Reading a nanobody's interface with adenylate dimethylallyltransferase

The target is adenylate dimethylallyltransferase, an enzyme of cytokinin biosynthesis.

Target sequence: MLLHLIYGPTCSGKTDMAIQIAQETGWPVVALDRVQCCPQIATGSGRPLESELQSTRRIYLDSRPLTEGILDAESAHRRLIFEVDWRKSEEGLILEGGSISLLNCMAKSPFWRSGFQWHVKRLRLGDSDAFLTRAKQRVAEMFAIREDRPSLLEELAELWNYPAARPILEDIDGYRCAIRFARKHDLAISQLPNIDAGRHVELIEAIANEYLEHALSQERDFPQWPEDGAGQPVCPVTLTRIR

The binder is a nanobody of 126 residues.

Starting sequence: QVQLQESGGGLVMTGGSLRLSCAVSGRIFSTSPMAWFRQAPGKEREFVSGMDGYDDGLYSADSVKDRFTISRDKTKNTVYLQMNSLKPEDTAVYYCAAGKFFSLGDVRDPEKYNYWGQGTQVTVSS

Modelled complex:
Amino acid sequence: MLLHLIYGPTCSGKTDMAIQIAQETGWPVVALDRVQCCPQIATGSGRPLESELQSTRRIYLDSRPLTEGILDAESAHRRLIFEVDWRKSEEGLILEGGSISLLNCMAKSPFWRSGFQWHVKRLRLGDSDAFLTRAKQRVAEMFAIREDRPSLLEELAELWNYPAARPILEDIDGYRCAIRFARKHDLAISQLPNIDAGRHVELIEAIANEYLEHALSQERDFPQWPEDGAGQPVCPVTLTRIR
Amino acid sequence: QVQLQESGGGLVMTGGSLRLSCAVSGRIFSTSPMAWFRQAPGKEREFVSGMDGYDDGLYSADSVKDRFTISRDKTKNTVYLQMNSLKPEDTAVYYCAAGKFFSLGDVRDPEKYNYWGQGTQVTVSS
């Protein structure tokens, strides 16, 4: 079985790359993302739109209510192993995401050390100013009022009616920043979807900077696979530990 | 603005079948929960059948399990309730309900639904 691993920071184009490969191969994409397991935050967690999938299949490791909390890394890793193991007779599978903790669980597990051929692509943060330009555009898209999915701010406003969801949202990039913004400006959360253009731009910039902070953490804390890992049978953790 | 319109109710004999339809208009998402509830005279409104939109999960009250089936035609933006083997105790006004975005709770809880139709009468005679 060939595993096509695509990992990198948020706003790096990894999801679009995964979709393109899925179109060419017919293989499904498994999302390596614990936050995307909650459909109620599909927009702010960065799930691709159904129209963007272009008839490709994206598999999430869970479908859970946000009030049950974000799927923990060990549980996500067990579910990932199940998805891969169940498909061992298939030609290939695409693994795409940026969860630091899930990727590090993979790097430590003997499950990945044999029985697979690897093609690995790591996307990089690159220039911080170029990143911020992309991040602002992405946040603006997440704020857009659409007919097919609620905006990030609409998700937040609705979820805020559930007291159990509030502390969870305060720990998720994008939502955390929007909540702090509302407090700073003495706004009710319900008012955020309808704020004036000047405050709208200010919030987009604040979230983009929050995304940069997360991307810097990803660049620092991701495990390392060999970049020429196409067809490679060896787990990167084994290579790292030898040194 | 979201509007729900039920149709397909009427009078039917015990053991018969009916198909209820719910036409949905306005801004409703594929992840929005959809359900049928019913209310007999002098009784509280009760859950009949529903879907949560996450994993195409289907839910039914025990009293209608294996007799009633909810389905959705996304291209027509219509929800159906197929009712088979009807009994006199199924006599009620049937309501279509929809959530605004999603449901973070029990699909059977009427408080989780933001939009309601006017209802359609189903009468099952002996």

Both chains are numbered sequentially, without an antibody numbering scheme. The site on the target combines loop residues (P39, Q40, S63 to P65, I145 to S151 and Y162) with helical ones (L66, T67, E154, E158 and L159). Every structure and binding effect described here, however plausible, is computed rather than measured. Each mutant is built on and compared with the template, the best design so far, which is initially the starting nanobody.

What is the binding consequence of combining R27→K, F29→I, F101→Y and L104→N?

Prediction: greatly reduced binding, and the mutant cannot be placed reliably on the target. In the template's CDR1, R27 forms a salt bridge with target E154 and a hydrogen bond to the backbone of target R146, while F29 lies against the target loop from E147 to P150. In CDR3, F101 rests on target P150 and E158, and L104 nestles among target Q40, P65, L159 and Y162. Lysine keeps the charge but offers fewer hydrogen bonds, isoleucine lacks the flat ring, and tyrosine and asparagine add polarity. Any of these could be responsible.

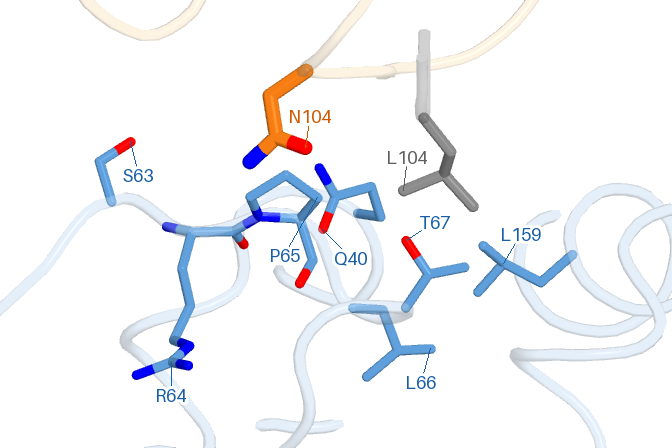
L104→N, laid onto the template's pose near target Q40, P65 and L159, with the old side chain gray, the new one orange and target residues blue. These views use one predicted model apiece and draw its polar contacts as dashes; only those that persist from model to model count as bonds in the text.

Would a mutant with I28→T, Y54→F, S103→P and L104→A be preferred over the template?

Prediction: no, the template binds far better, and the mutant finds no dependable pose. Binder I28 and S103 only graze target E147 and Q40, respectively, while Y54 in CDR2 leans on target P39. Alanine removes most of the nonpolar side chain at binder position 104, and proline may distort CDR3, but the substitutions cannot be judged separately here.

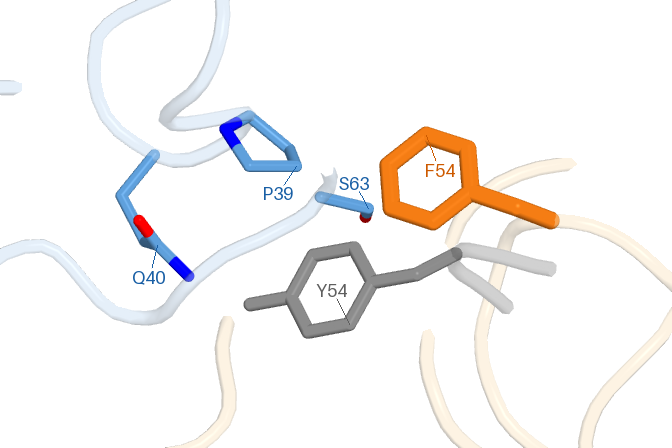
Y54→F, laid onto the template's pose beside target P39, Q40 and S63.

Is the interaction likely to be reinforced by L104→W?

Prediction: no, it is likely to be severely undermined. The binder's leucine fits between target P65, L159 and Y162, whereas the tryptophan mutant has no well-defined binding position. Tryptophan is also hydrophobic but much bulkier, which suggests that this spot selects for size and shape as well.

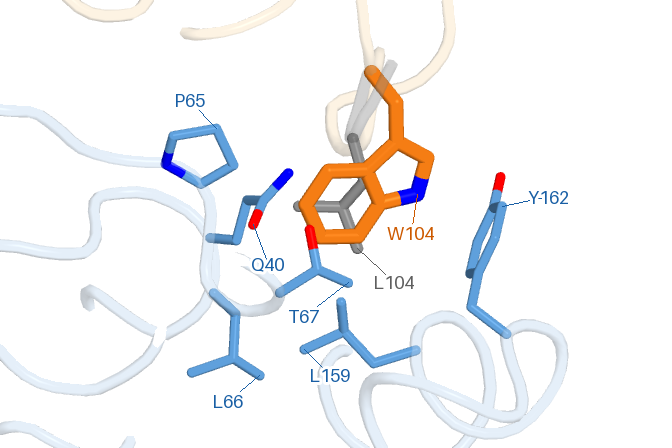
L104→W among target Q40, P65, L159 and Y162.

What does F29→Y do to binding?

Prediction: it reduces binding sharply, leaving the complex uncertain. The binder's phenylalanine lies along target E147, D148, R149 and P150. Tyrosine adds only a hydroxyl, so the ring may sit too snugly to accept an extra atom, or the hydroxyl may lose its water without finding a partner.

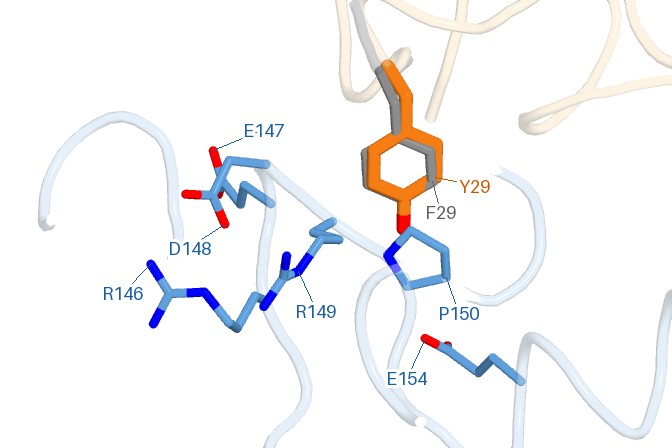
F29→Y beside the target loop from R146 to P150, with E154.

Would R27→V with F101→L engage the target better than the template does?

Prediction: no, the template is much the better binder, and no reliable arrangement emerges for the mutant. Valine cannot reproduce the binder arginine's bonds to target E154 and R146, and leucine offers target P150 less surface than a ring does. Either loss, or both, could matter.

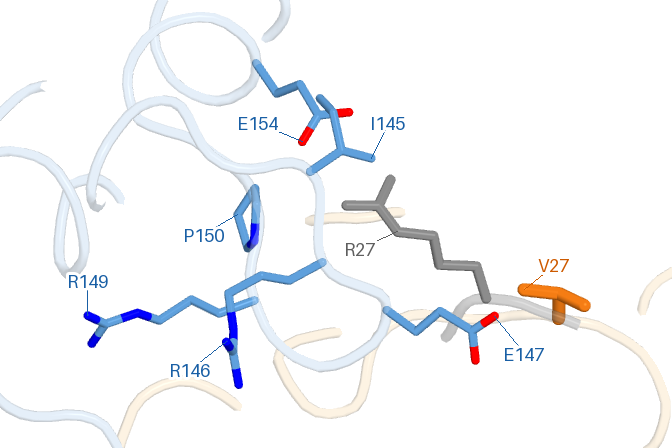
R27→V near target R146, E147 and E154.

Is K112→Q likely to strengthen the interaction?

Prediction: yes, it is likely reinforced. This CDR3 position merely brushes target Y162 both before and after, so the contacts do not explain the gain. Removing a positive charge might help the binder loop settle, though that is conjecture. K112→Q joins the template.

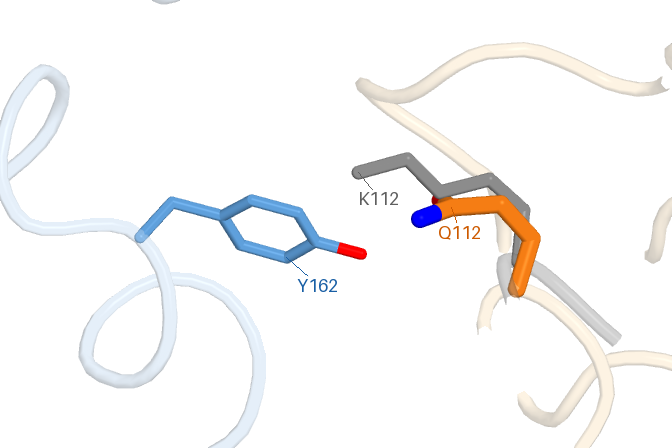
K112→Q beside target Y162.

How does R27→E affect binding?

Prediction: binding is greatly reduced, with no trustworthy pose. The binder's arginine pairs with target E154, lies against E147 and donates a hydrogen bond to the R146 backbone. Glutamate cannot donate that bond, and it brings a negative charge toward acidic residues. Since the lysine and valine mutants also fare badly, albeit with other substitutions, arginine's charge, reach and hydrogen bonding may all count.

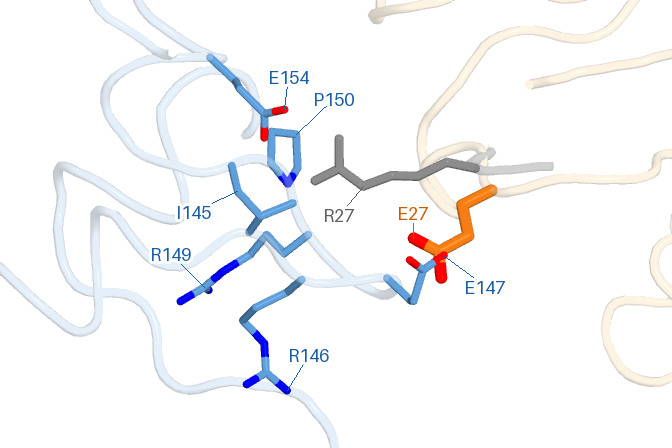
R27→E, laid onto the template's pose near target R146, E147 and E154.

Would D55→N with S103→V be preferred over the template?

Prediction: no, neither binds appreciably better. Binder D55 in CDR2 hydrogen-bonds to target S63, and asparagine trades that bond for simple contact. Binder S103 has no consistent partner in this template, and valine only skims target Q40. The hydrogen bond appears dispensable, unless the two substitutions offset each other. The template is retained.

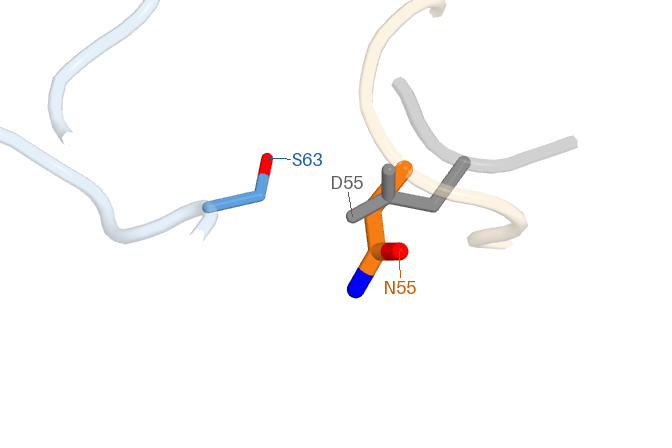
D55→N beside target S63.

Is the interaction likely to be reinforced by F29→P?

Prediction: no, it is likely to be badly undermined, and the nanobody's placement becomes uncertain. Proline removes the ring that covers target E147 to P150 and constrains the CDR1 backbone. Taken with the tyrosine result, this points to a close fit for phenylalanine.

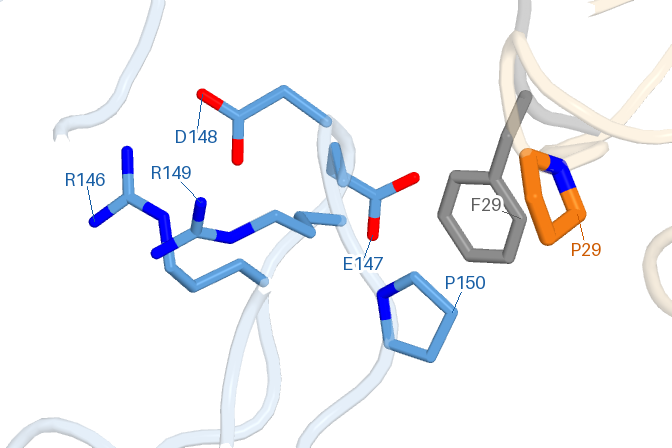
F29→P, laid onto the template's pose beside target R146 to P150.

What is the binding consequence of F29→Y together with D55→N?

Prediction: much reduced binding, without a settled pose. The substitutions affect the binder's contacts with the target's E147 to P150 loop and with its S63. F29→Y is damaging alone, while D55→N is tolerated alongside S103→V, so the tyrosine is the likelier cause.

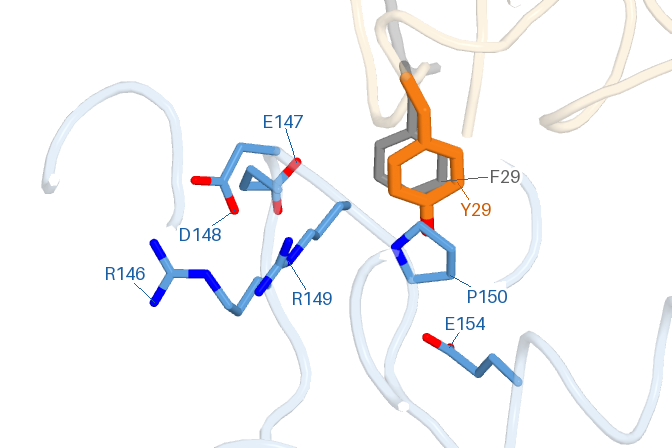
F29→Y near target R146 to P150 and E154.

Would I28→T be preferred for engaging the target?

Prediction: no, the template binds far better, and the mutant cannot be positioned with confidence. Binder I28 makes only glancing contact with target E147, too little to explain the loss. It may instead support the CDR1 shape that presents its neighbours R27 and F29. This substitution could also account for the earlier result with the mutant that contains it.

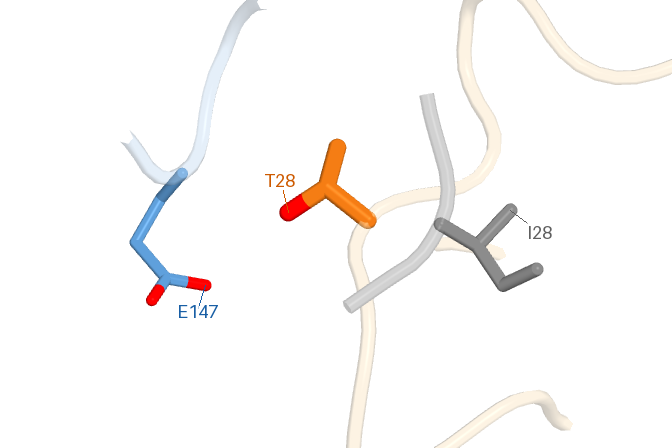
I28→T, laid onto the template's pose near target E147.

Are F29→Y, K100→N, F101→L and F102→L together likely to reinforce the interaction?

Prediction: no, they are likely to undermine it heavily, and the binding mode is unresolved. In the template, K100 just reaches target E158, F101 covers target P150, E154 and E158, and F102 sits against target Q40, E158 and L159. Leucines would shrink those packing surfaces, but F29→Y alone produces such a loss, so little can be concluded about the CDR3 substitutions.

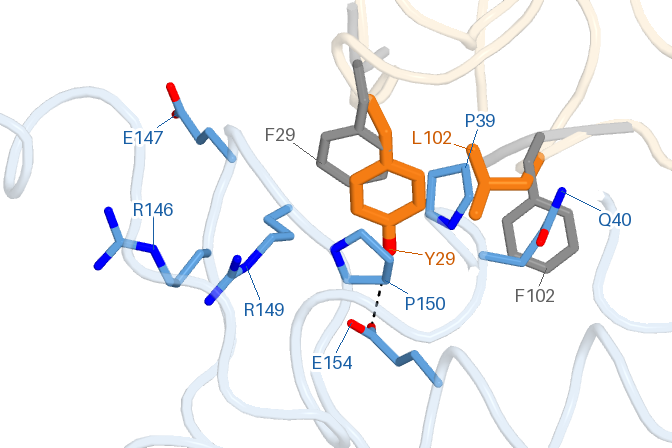
F29→Y and F102→L, with target P39, Q40, R146, E147, R149, P150 and E154.

What do D55→N and F101→K do to binding?

Prediction: they reduce it greatly, and no convincing pose remains. A lysine near target E154 and E158 might seem attractive, but the binder's F101 packs against these residues and P150, and a glutamate's carbon stem can serve as a nonpolar surface. Because D55→N is tolerated elsewhere, replacing that packing with a charge is the probable cause.

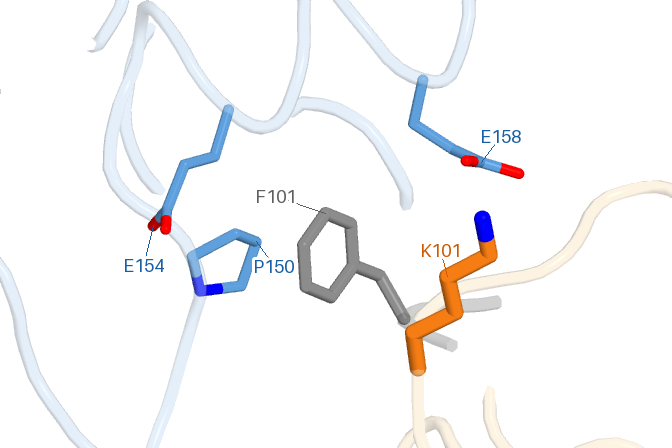
F101→K near target P150, E154 and E158.

Would a mutant with Y54→W, D55→N, G105→N and N114→D be preferred over the template?

Prediction: yes, it binds better. Where binder Y54 rests only on target P39, the broader tryptophan also reaches R64 and P65, and its backbone hydrogen-bonds to target S63. Binder N55 gives up the aspartate's bond and barely meets that serine. In CDR3, N105 gains a light touch on target Y162, D114 stays clear of the target, and the backbone of L104 gains a hydrogen bond to target Y162. The wider packing plausibly helps, though no substitution is tested alone. All four enter the template.

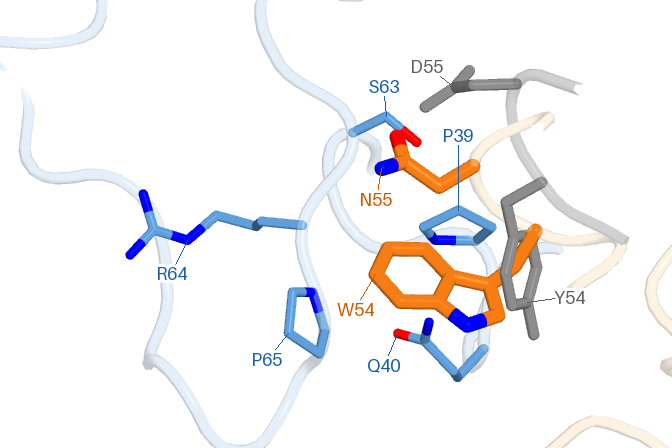
Y54→W and D55→N beside target P39, Q40, S63, R64 and P65.

Is the interaction likely to be reinforced by F101→M with P110→R?

Prediction: yes, it is likely reinforced. Binder M101 packs against the same target residues as the phenylalanine, P150, E154 and E158, and binder position 110 has no lasting target contact before or after. Methionine is long, flexible and uncharged, so it may follow this surface better than the tyrosine, leucine or lysine of earlier mutants. Losing the proline could instead alter CDR3, and the contacts do not settle which matters. Both substitutions are kept.

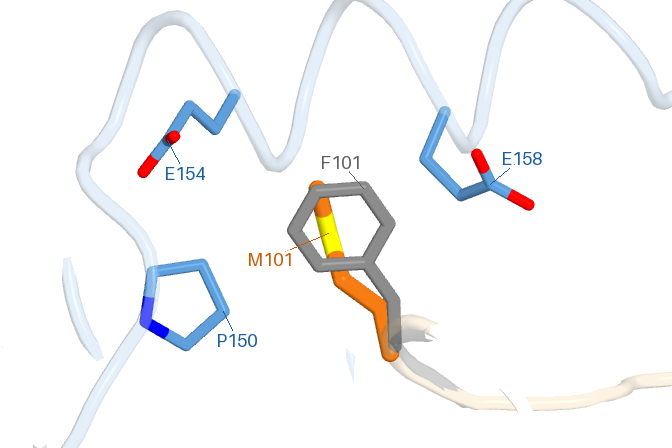
F101→M against target P150, E154 and E158.

This mutant is the best design overall, carrying Y54→W, D55→N, F101→M, G105→N, P110→R, K112→Q and N114→D. It is predicted to bind far better than the starting nanobody, with a confidently modelled interface.

Final sequence: QVQLQESGGGLVMTGGSLRLSCAVSGRIFSTSPMAWFRQAPGKEREFVSGMDGWNDGLYSADSVKDRFTISRDKTKNTVYLQMNSLKPEDTAVYYCAAGKMFSLNDVRDREQYDYWGQGTQVTVSS

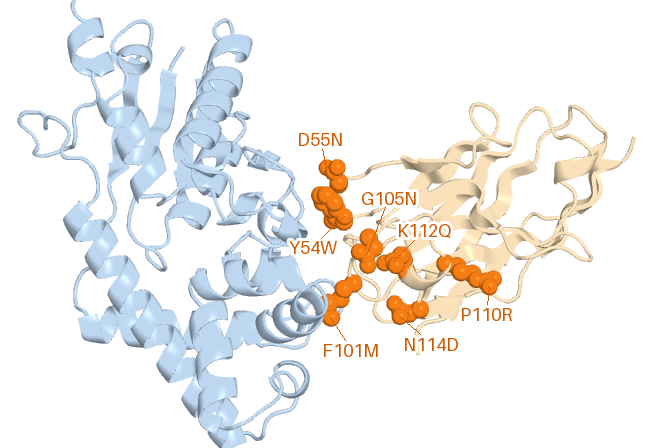
The final complex, with the target pale blue, the binder pale orange and side chains that differ from the start as orange spheres.

In CDR1, the predictions favor arginine at binder position 27 to engage target E154 and the R146 backbone, isoleucine at 28 despite its scant contact, and phenylalanine at 29 against target D148 to P150. In CDR3, they favor methionine or phenylalanine at 101 over target P150, E154 and E158, and leucine at 104 among target Q40, P65 and Y162. The binder's F102 stays against target Q40, E158 and L159, though it is never tested alone. Tryptophan at binder position 54, spanning target P39, R64 and P65, and methionine at 101 each appear in improved designs only with other substitutions, while glutamine at 112 helps by itself. The predictions argue against an acid at binder position 27, threonine at 28, tyrosine or proline at 29, tryptophan at 104 and, less directly, lysine at 101.